# Reading a minibinder's interface with shikimate kinase

A tyrosine on a loop, sitting beside a phenylalanine, was the most distinctive residue of this binding site. It belonged to our target, shikimate kinase from Bacteroidota, and facing it was a minibinder of 74 residues.

The target sequence: MKIFLIGFMGSGKSTVGVDLAHILGYRFIDLDEYIEQKHNLSIKLIFETKGEDYFRMIENETLKEVCSFEGDFVISSGGGTSCFYNNIDYMNRNGITVYLRAEVSTLVARLIESKVDRPLLWGKTKDELNEYIIRVLNERKKYYEKAQVIIDADNANPKDLAQLIISTVNI

The starting binder: QSVDDRLQDLYIKAMVALYDNGGDADDPEAAAAFSEFAAFMKENGIKELDKELLPDASDENIEIMNRVLPRFRQ

Every structure and every effect on binding here was computed, and none was measured.

That tyrosine was the target's Y85. The binder surrounded it with Q8, Y11 and I12 from helix 1 and with D56 from a loop. Helix 1 also covered the target's M57, while the binder's D5, D9 and D20 paired with the target's R93, K64 and K50, respectively. Each round made substitutions in the parent sequence, meaning the best design up to that point, and was judged against it.

## Round 1: Y11M

Upon Y11M, the complex was predicted to form far less readily. The binder's Y11 had rested against the target's M57 and Y85, and with methionine there, the binder could not be placed reliably. A flexible chain was presumably a poor substitute for a broad, rigid ring. The parent sequence stayed.

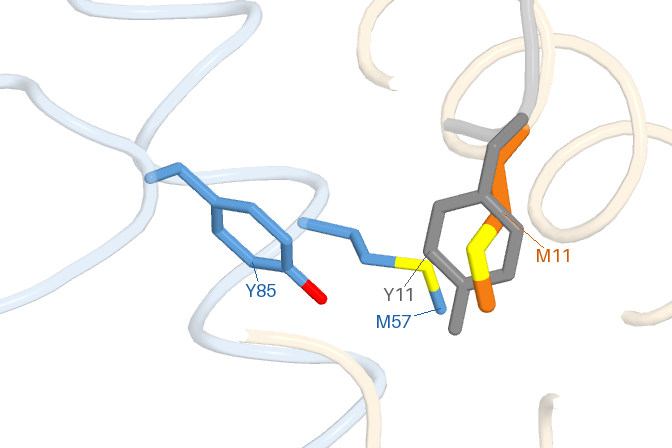
Y11M laid onto the earlier pose, with the old side chain gray, the new one orange and target residues M57 and Y85 blue. Here and below, any dashes link polar atoms that lie close in one sampled model; the text counts only contacts that most of the models share.

## Round 2: D20F+S58H

The predicted effect of D20F+S58H on binding was strongly negative. The binder's D20 had made a salt bridge to the target's K50 and a hydrogen bond to its Y54, while the binder's loop residue S58 had hydrogen-bonded to the target's D53. No dependable arrangement emerged for the variant, which was dropped. Phenylalanine could supply neither of the aspartate's polar interactions, and histidine was much bulkier than serine, so either might have been responsible.

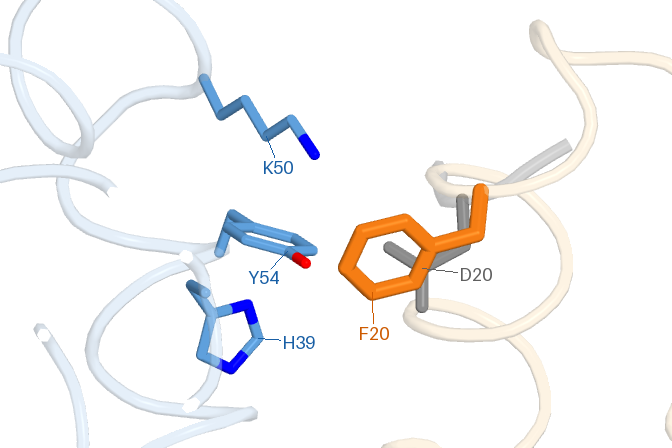
D20F laid onto the earlier pose, with target residues H39, K50 and Y54.

## Round 3: D5E+R71E

The D5E+R71E variant was a stronger predicted binder than the parent sequence. On helix 1, E5 kept the salt bridge to the target's R93, now with a slightly longer side chain. Binder position 71, on helix 3, had no lasting contact with the target before or after. The extra reach may have eased the salt bridge, or the charge reversal may have acted indirectly, but the contacts did not settle it. Both substitutions were carried forward.

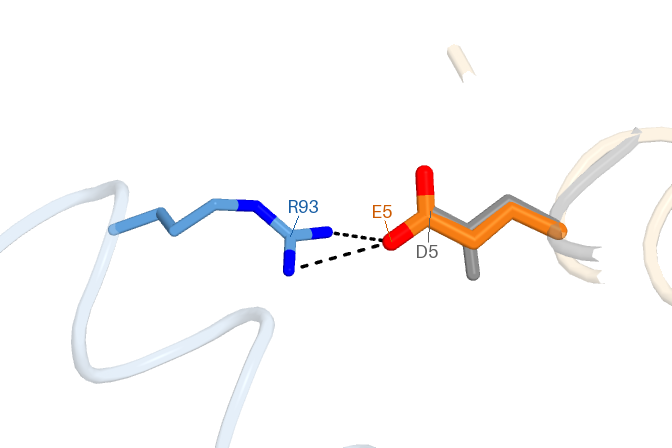
D5E beside target residue R93.

## Round 4: D56M+A57M

Here was the takeaway for D56M+A57M: predicted binding deteriorated sharply. In the binder's loop, M56 still lay against the target's F84 and Y85, but it lacked the aspartate's hydrogen bond to the Y85 backbone. The binder's A57 had grazed that tyrosine, and its replacement found no steady partner.

Helix 1 was affected too. Its Q8 traded a hydrogen bond with the target's Y85 backbone for one with N86, and its Y11 came off Y85. The pair seemed to unsettle the whole arrangement around that tyrosine, and neither substitution was kept.

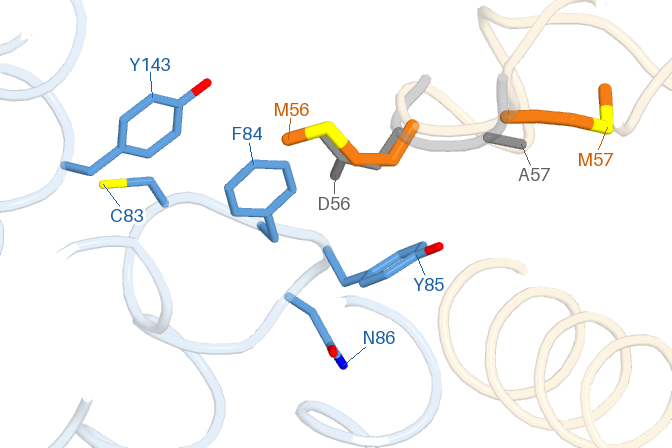
D56M+A57M with target residues C83, F84, Y85, N86 and Y143.

## Round 5: D56I

Against the parent sequence, D56I lost heavily on predicted affinity. This time the loop aspartate was replaced alone, and that was enough to leave the binder without a convincing placement. Isoleucine might look suited to the target's F84 and Y85 rings, but its side chain cannot hydrogen-bond to a backbone. That polar link probably mattered more than added hydrophobic surface, and D56 stayed.

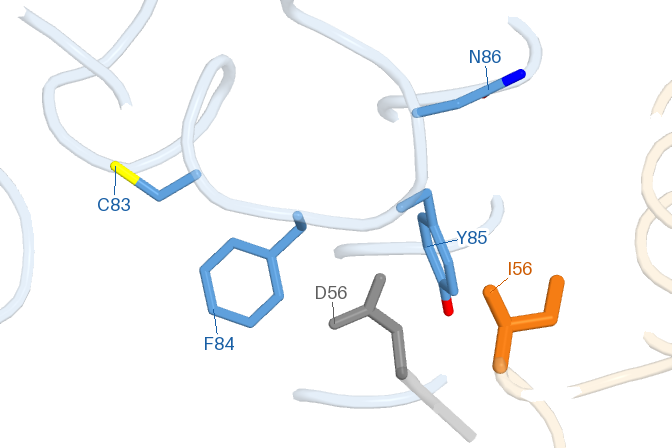
D56I with target residues C83, F84, Y85 and N86.

## Round 6: Y19H

With Y19H, the modelled complex formed much less readily. Toward the end of helix 1, Y19 had leaned on the target's Y54 and M57, whereas the variant's position on the target was uncertain. Histidine's smaller, more polar ring likely covered that aromatic and sulfur-bearing patch poorly. The tyrosine was retained.

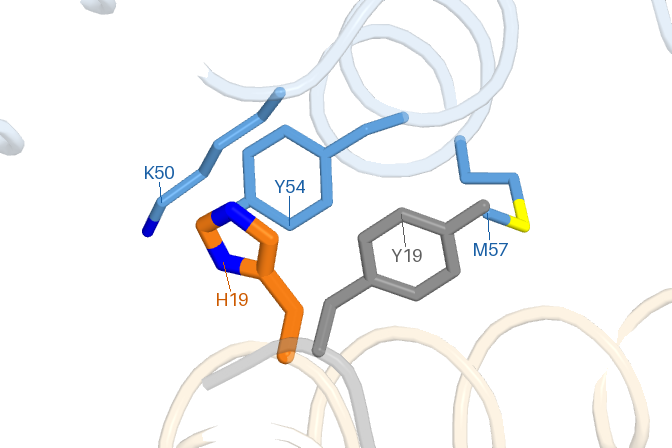
Y19H laid onto the earlier pose, with target residues K50, Y54 and M57.

## Round 7: Y11W

The computed effect of Y11W on binding was negative, and large. Where the binder's tyrosine had nestled against the target's M57 and Y85, tryptophan only brushed them. A bigger ring thus gave less contact, which suggested that this spot demanded a particular shape. The substitution was discarded.

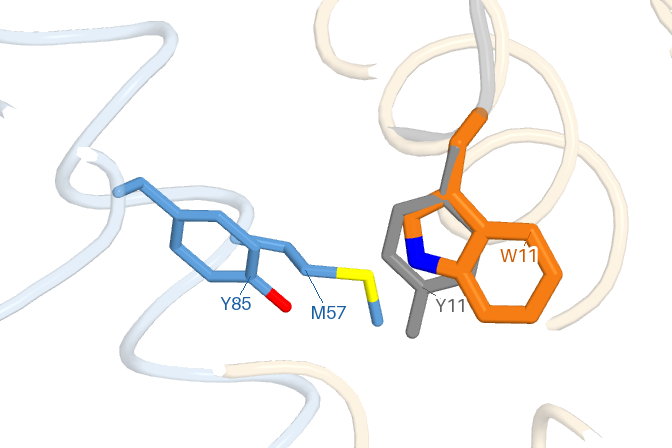
Y11W with target residues M57 and Y85.

## Round 8: Q8F

The Q8F variant was predicted to be a far weaker binder than the parent sequence. The binder's Q8 had both lain against the target's Y85 and hydrogen-bonded to its backbone. Phenylalanine removed the amide and added bulk, and no trustworthy bound structure resulted. The missing bond, crowding or both could have explained it, and Q8 remained.

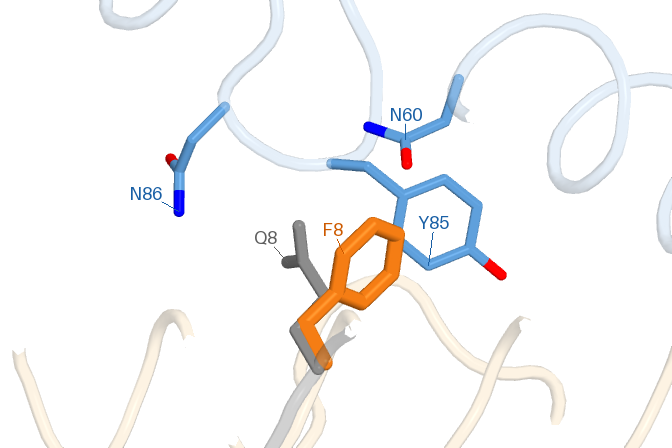
Q8F laid onto the earlier pose, with target residues N60, Y85 and N86.

## Round 9: D26S+D27N

The takeaway for D26S+D27N was that predicted binding improved. Both positions lay in a binder loop, and neither engaged the target steadily before or after, so the contacts offered no explanation. Removing neighboring negative charges might have relaxed the loop or reduced long-range repulsion from acidic target residues. Both substitutions joined the parent sequence.

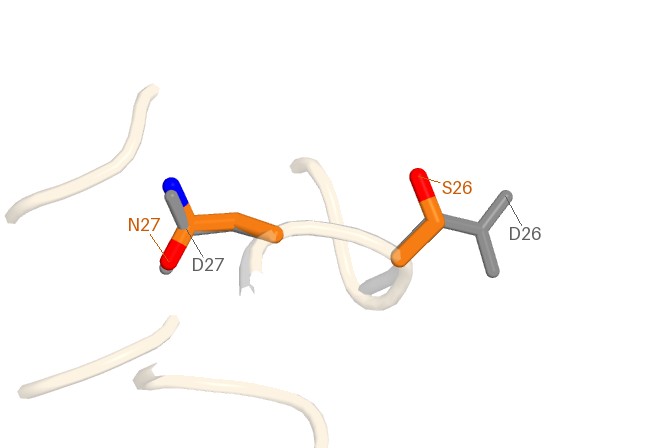
D26S+D27N, with no target residue near enough to be drawn.

## Round 10: M65A

Against the parent sequence, M65A won on predicted affinity. Neither methionine nor alanine at this helix 3 position held a contact with the target. Elsewhere, though, the binder's S58 now fitted against the target's D53, already its hydrogen-bond partner. Perhaps the smaller side chain let the binder's loop settle closer. M65A was carried forward.

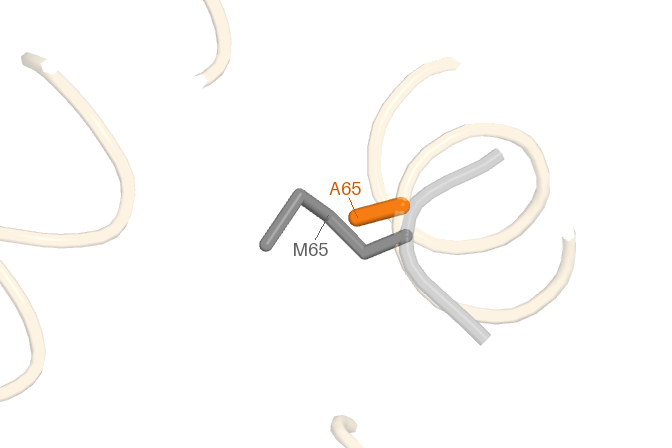
M65A, with no target residue close enough to appear.

## Round 11: D9Q+K13Y

Upon D9Q+K13Y, the complex was expected to form less readily. On helix 1, neutral Q9 gave up the salt bridge to the target's K64 and scarcely reached it. Binder position 13 only skimmed the target's E61, whether as lysine or tyrosine. The lost charge pair was the likelier cause, although neither substitution was tried alone. Both were left behind.

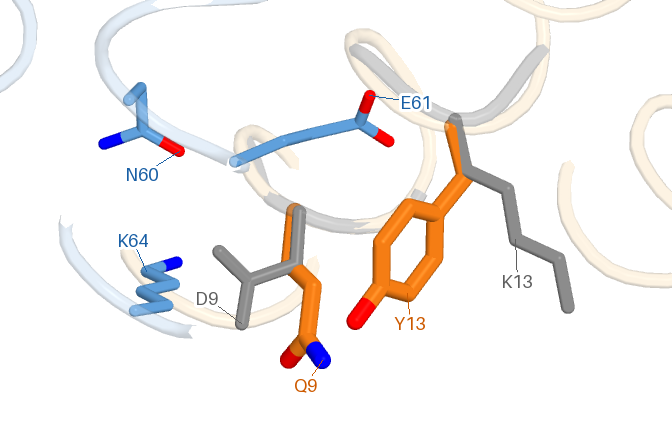
D9Q+K13Y with target residues N60, E61 and K64.

## Round 12: E5K

E5K had a strongly negative effect on predicted binding. The binder's lysine still lay along the target's R93, but a salt bridge had become a close meeting of positive charges. Repulsion in place of attraction was the natural reading, and the parent sequence kept E5.

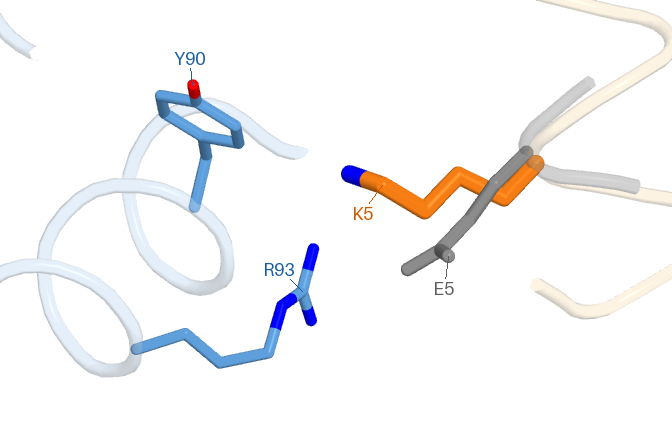
E5K with target residues Y90 and R93.

## Round 13: E5D+I12H

The E5D+I12H variant was a much weaker binder than the parent sequence in the prediction. Returning binder position 5 to aspartate preserved the salt bridge to the target's R93. In the middle of helix 1, H12 kept the isoleucine's contacts with the target's M57, N60, E61 and Y85, and even added a hydrogen bond to N60.

One turn along, however, the binder's V16 slipped off the target's M57 and E61 and onto Y54. A polar ring may have sat badly in this snug spot and shifted the helix, though E5D could also have contributed. The pair was not adopted.

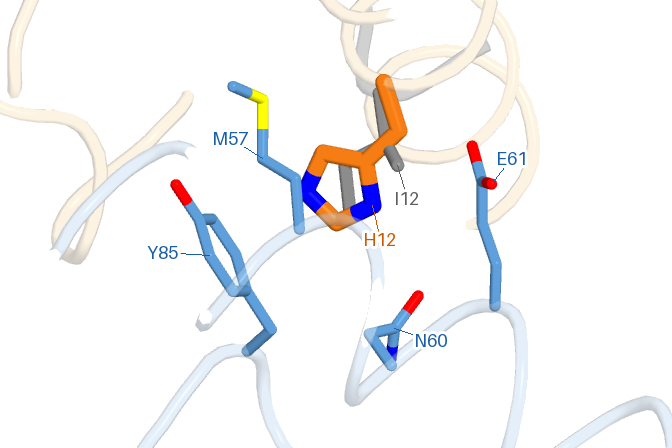
I12H with target residues M57, N60, E61 and Y85.

## Round 14: Y11F

For Y11F, the takeaway was a steep fall in predicted binding. Only a hydroxyl had been removed, yet the binder's ring now made just glancing contact with the target's M57 and Y85. Y11 had shown no hydrogen bond to the target, so the hydroxyl's role was unclear, though it may have helped hold the ring in position. Tyrosine stayed again.

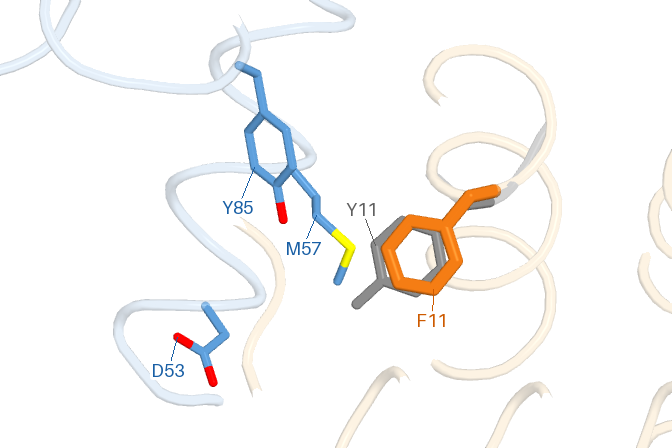
Y11F with target residues D53, M57 and Y85.

## Round 15: I12V+D56L

Against the parent sequence, I12V+D56L lost by a wide margin on computed affinity. The binder's shorter V12 still met the target's M57, E61 and Y85 but no longer reached N60. In the loop, L56 touched the target's F84 and Y85 without the backbone hydrogen bond. The salt bridge from the binder's D20 to the target's K50 also disappeared. Earlier rounds made D56L a suspect, but the valine could not be cleared, and both were dropped.

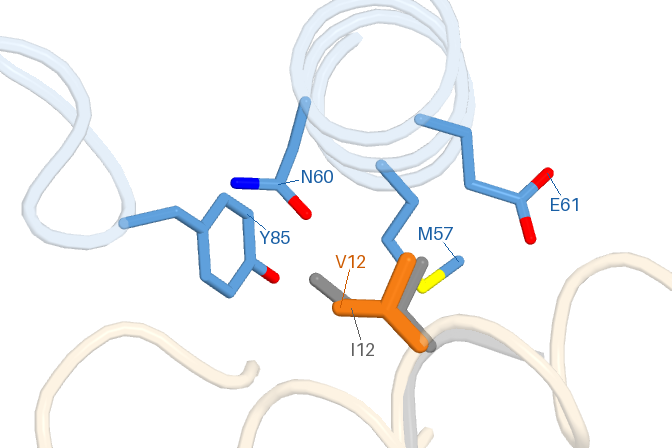
I12V with target residues M57, N60, E61 and Y85.

## Round 16: D56L+N61D

Upon D56L+N61D, the complex was predicted to form far less readily, and no reliable binding geometry was found. Leucine again removed the group that had bonded to the target's Y85 backbone. On helix 3, the binder's N61 had hydrogen-bonded to the target's D53, so an aspartate there would have set one acid against another. Either could have hurt, and the parent sequence stood.

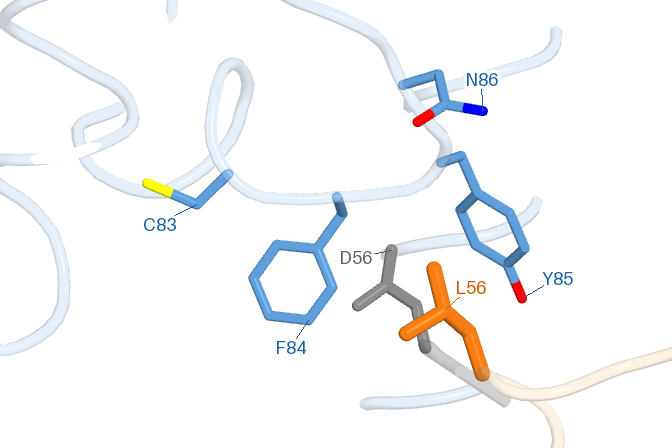
D56L with target residues C83, F84, Y85 and N86.

## Round 17: Q8L+D9E

The modelled effect of Q8L+D9E on binding was negative. The binder's L8 stayed against the target's Y85 but lost the hydrogen bond to its backbone. Next door, E9 kept the negative charge, yet its salt bridge to the target's K64 gave way to a faint contact, suggesting that length mattered as well as charge. The two losses could not be separated, and neither substitution was kept.

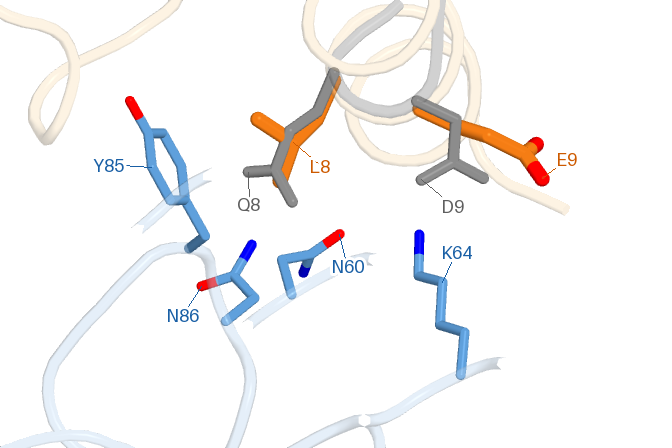
Q8L+D9E with target residues N60, K64, Y85 and N86.

## Round 18: E5W+Y11M

The E5W+Y11M variant was a far weaker predicted binder than the parent sequence. The binder's W5 spread over the target's D89 and R93 but could make no salt bridge. Its M11 held no steady contact where tyrosine had met the target's M57 and Y85, and its D56 drew away from the target's F84. Y11M had already fared badly alone in an earlier parent sequence, so the tryptophan's share remained uncertain. The variant was set aside.

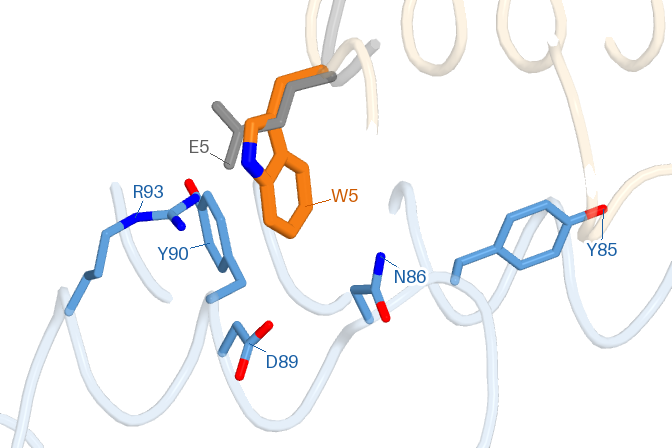
E5W with target residues Y85, N86, D89, Y90 and R93.

## The final design: D5E+D26S+D27N+M65A+R71E

The best design overall was the one from round 10, which was predicted to bind far better than the starting binder and had a confidently modelled interface.

Its sequence: QSVDERLQDLYIKAMVALYDNGGDASNPEAAAAFSEFAAFMKENGIKELDKELLPDASDENIEIANRVLPEFRQ

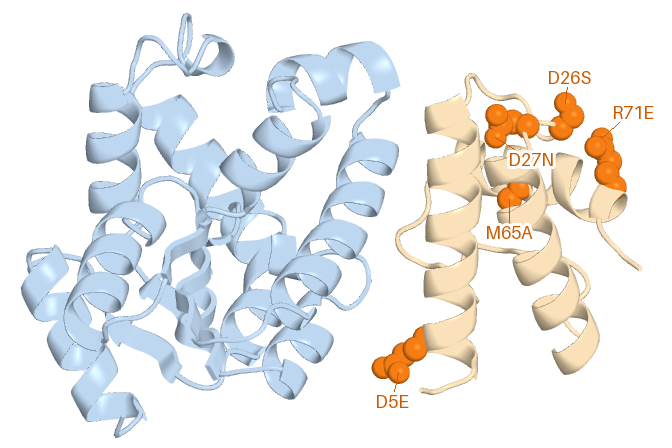
The whole final complex, with the target pale blue, the binder pale orange and the side chains of D5E+D26S+D27N+M65A+R71E as orange spheres.

## What this target wanted from a binder

At the center, the predictions favored a closely fitted helix over the target's M57 and Y85. Binder position 11 needed tyrosine, since methionine, tryptophan and even phenylalanine fell far short. Tyrosine also beat histidine at position 19. The binder's I12, M15 and V16 completed this hydrophobic face, although I12 was changed only alongside other substitutions and the other two were never varied.

Around that face, the predictions favored polar side chains. The binder's Q8 and D56 both hydrogen-bonded to the target's Y85 backbone, and every variant with a hydrophobic residue at either position did worse. The binder's S58 and N61 offered small, neutral partners to the target's D53. Acids at binder positions 5, 9 and 20 matched the target's R93, K64 and K50, with the clearest evidence at position 5.

Most of the retained substitutions lay outside the contact surface, where alanine at binder position 65 and the neutral pair at 26 and 27 were favored. Within that surface, the predictions favored keeping the existing chemistry and avoiding a positive charge beside the target's R93, a replacement for either interface tyrosine, or hydrophobic bulk in place of a hydrogen bond to the target's backbone.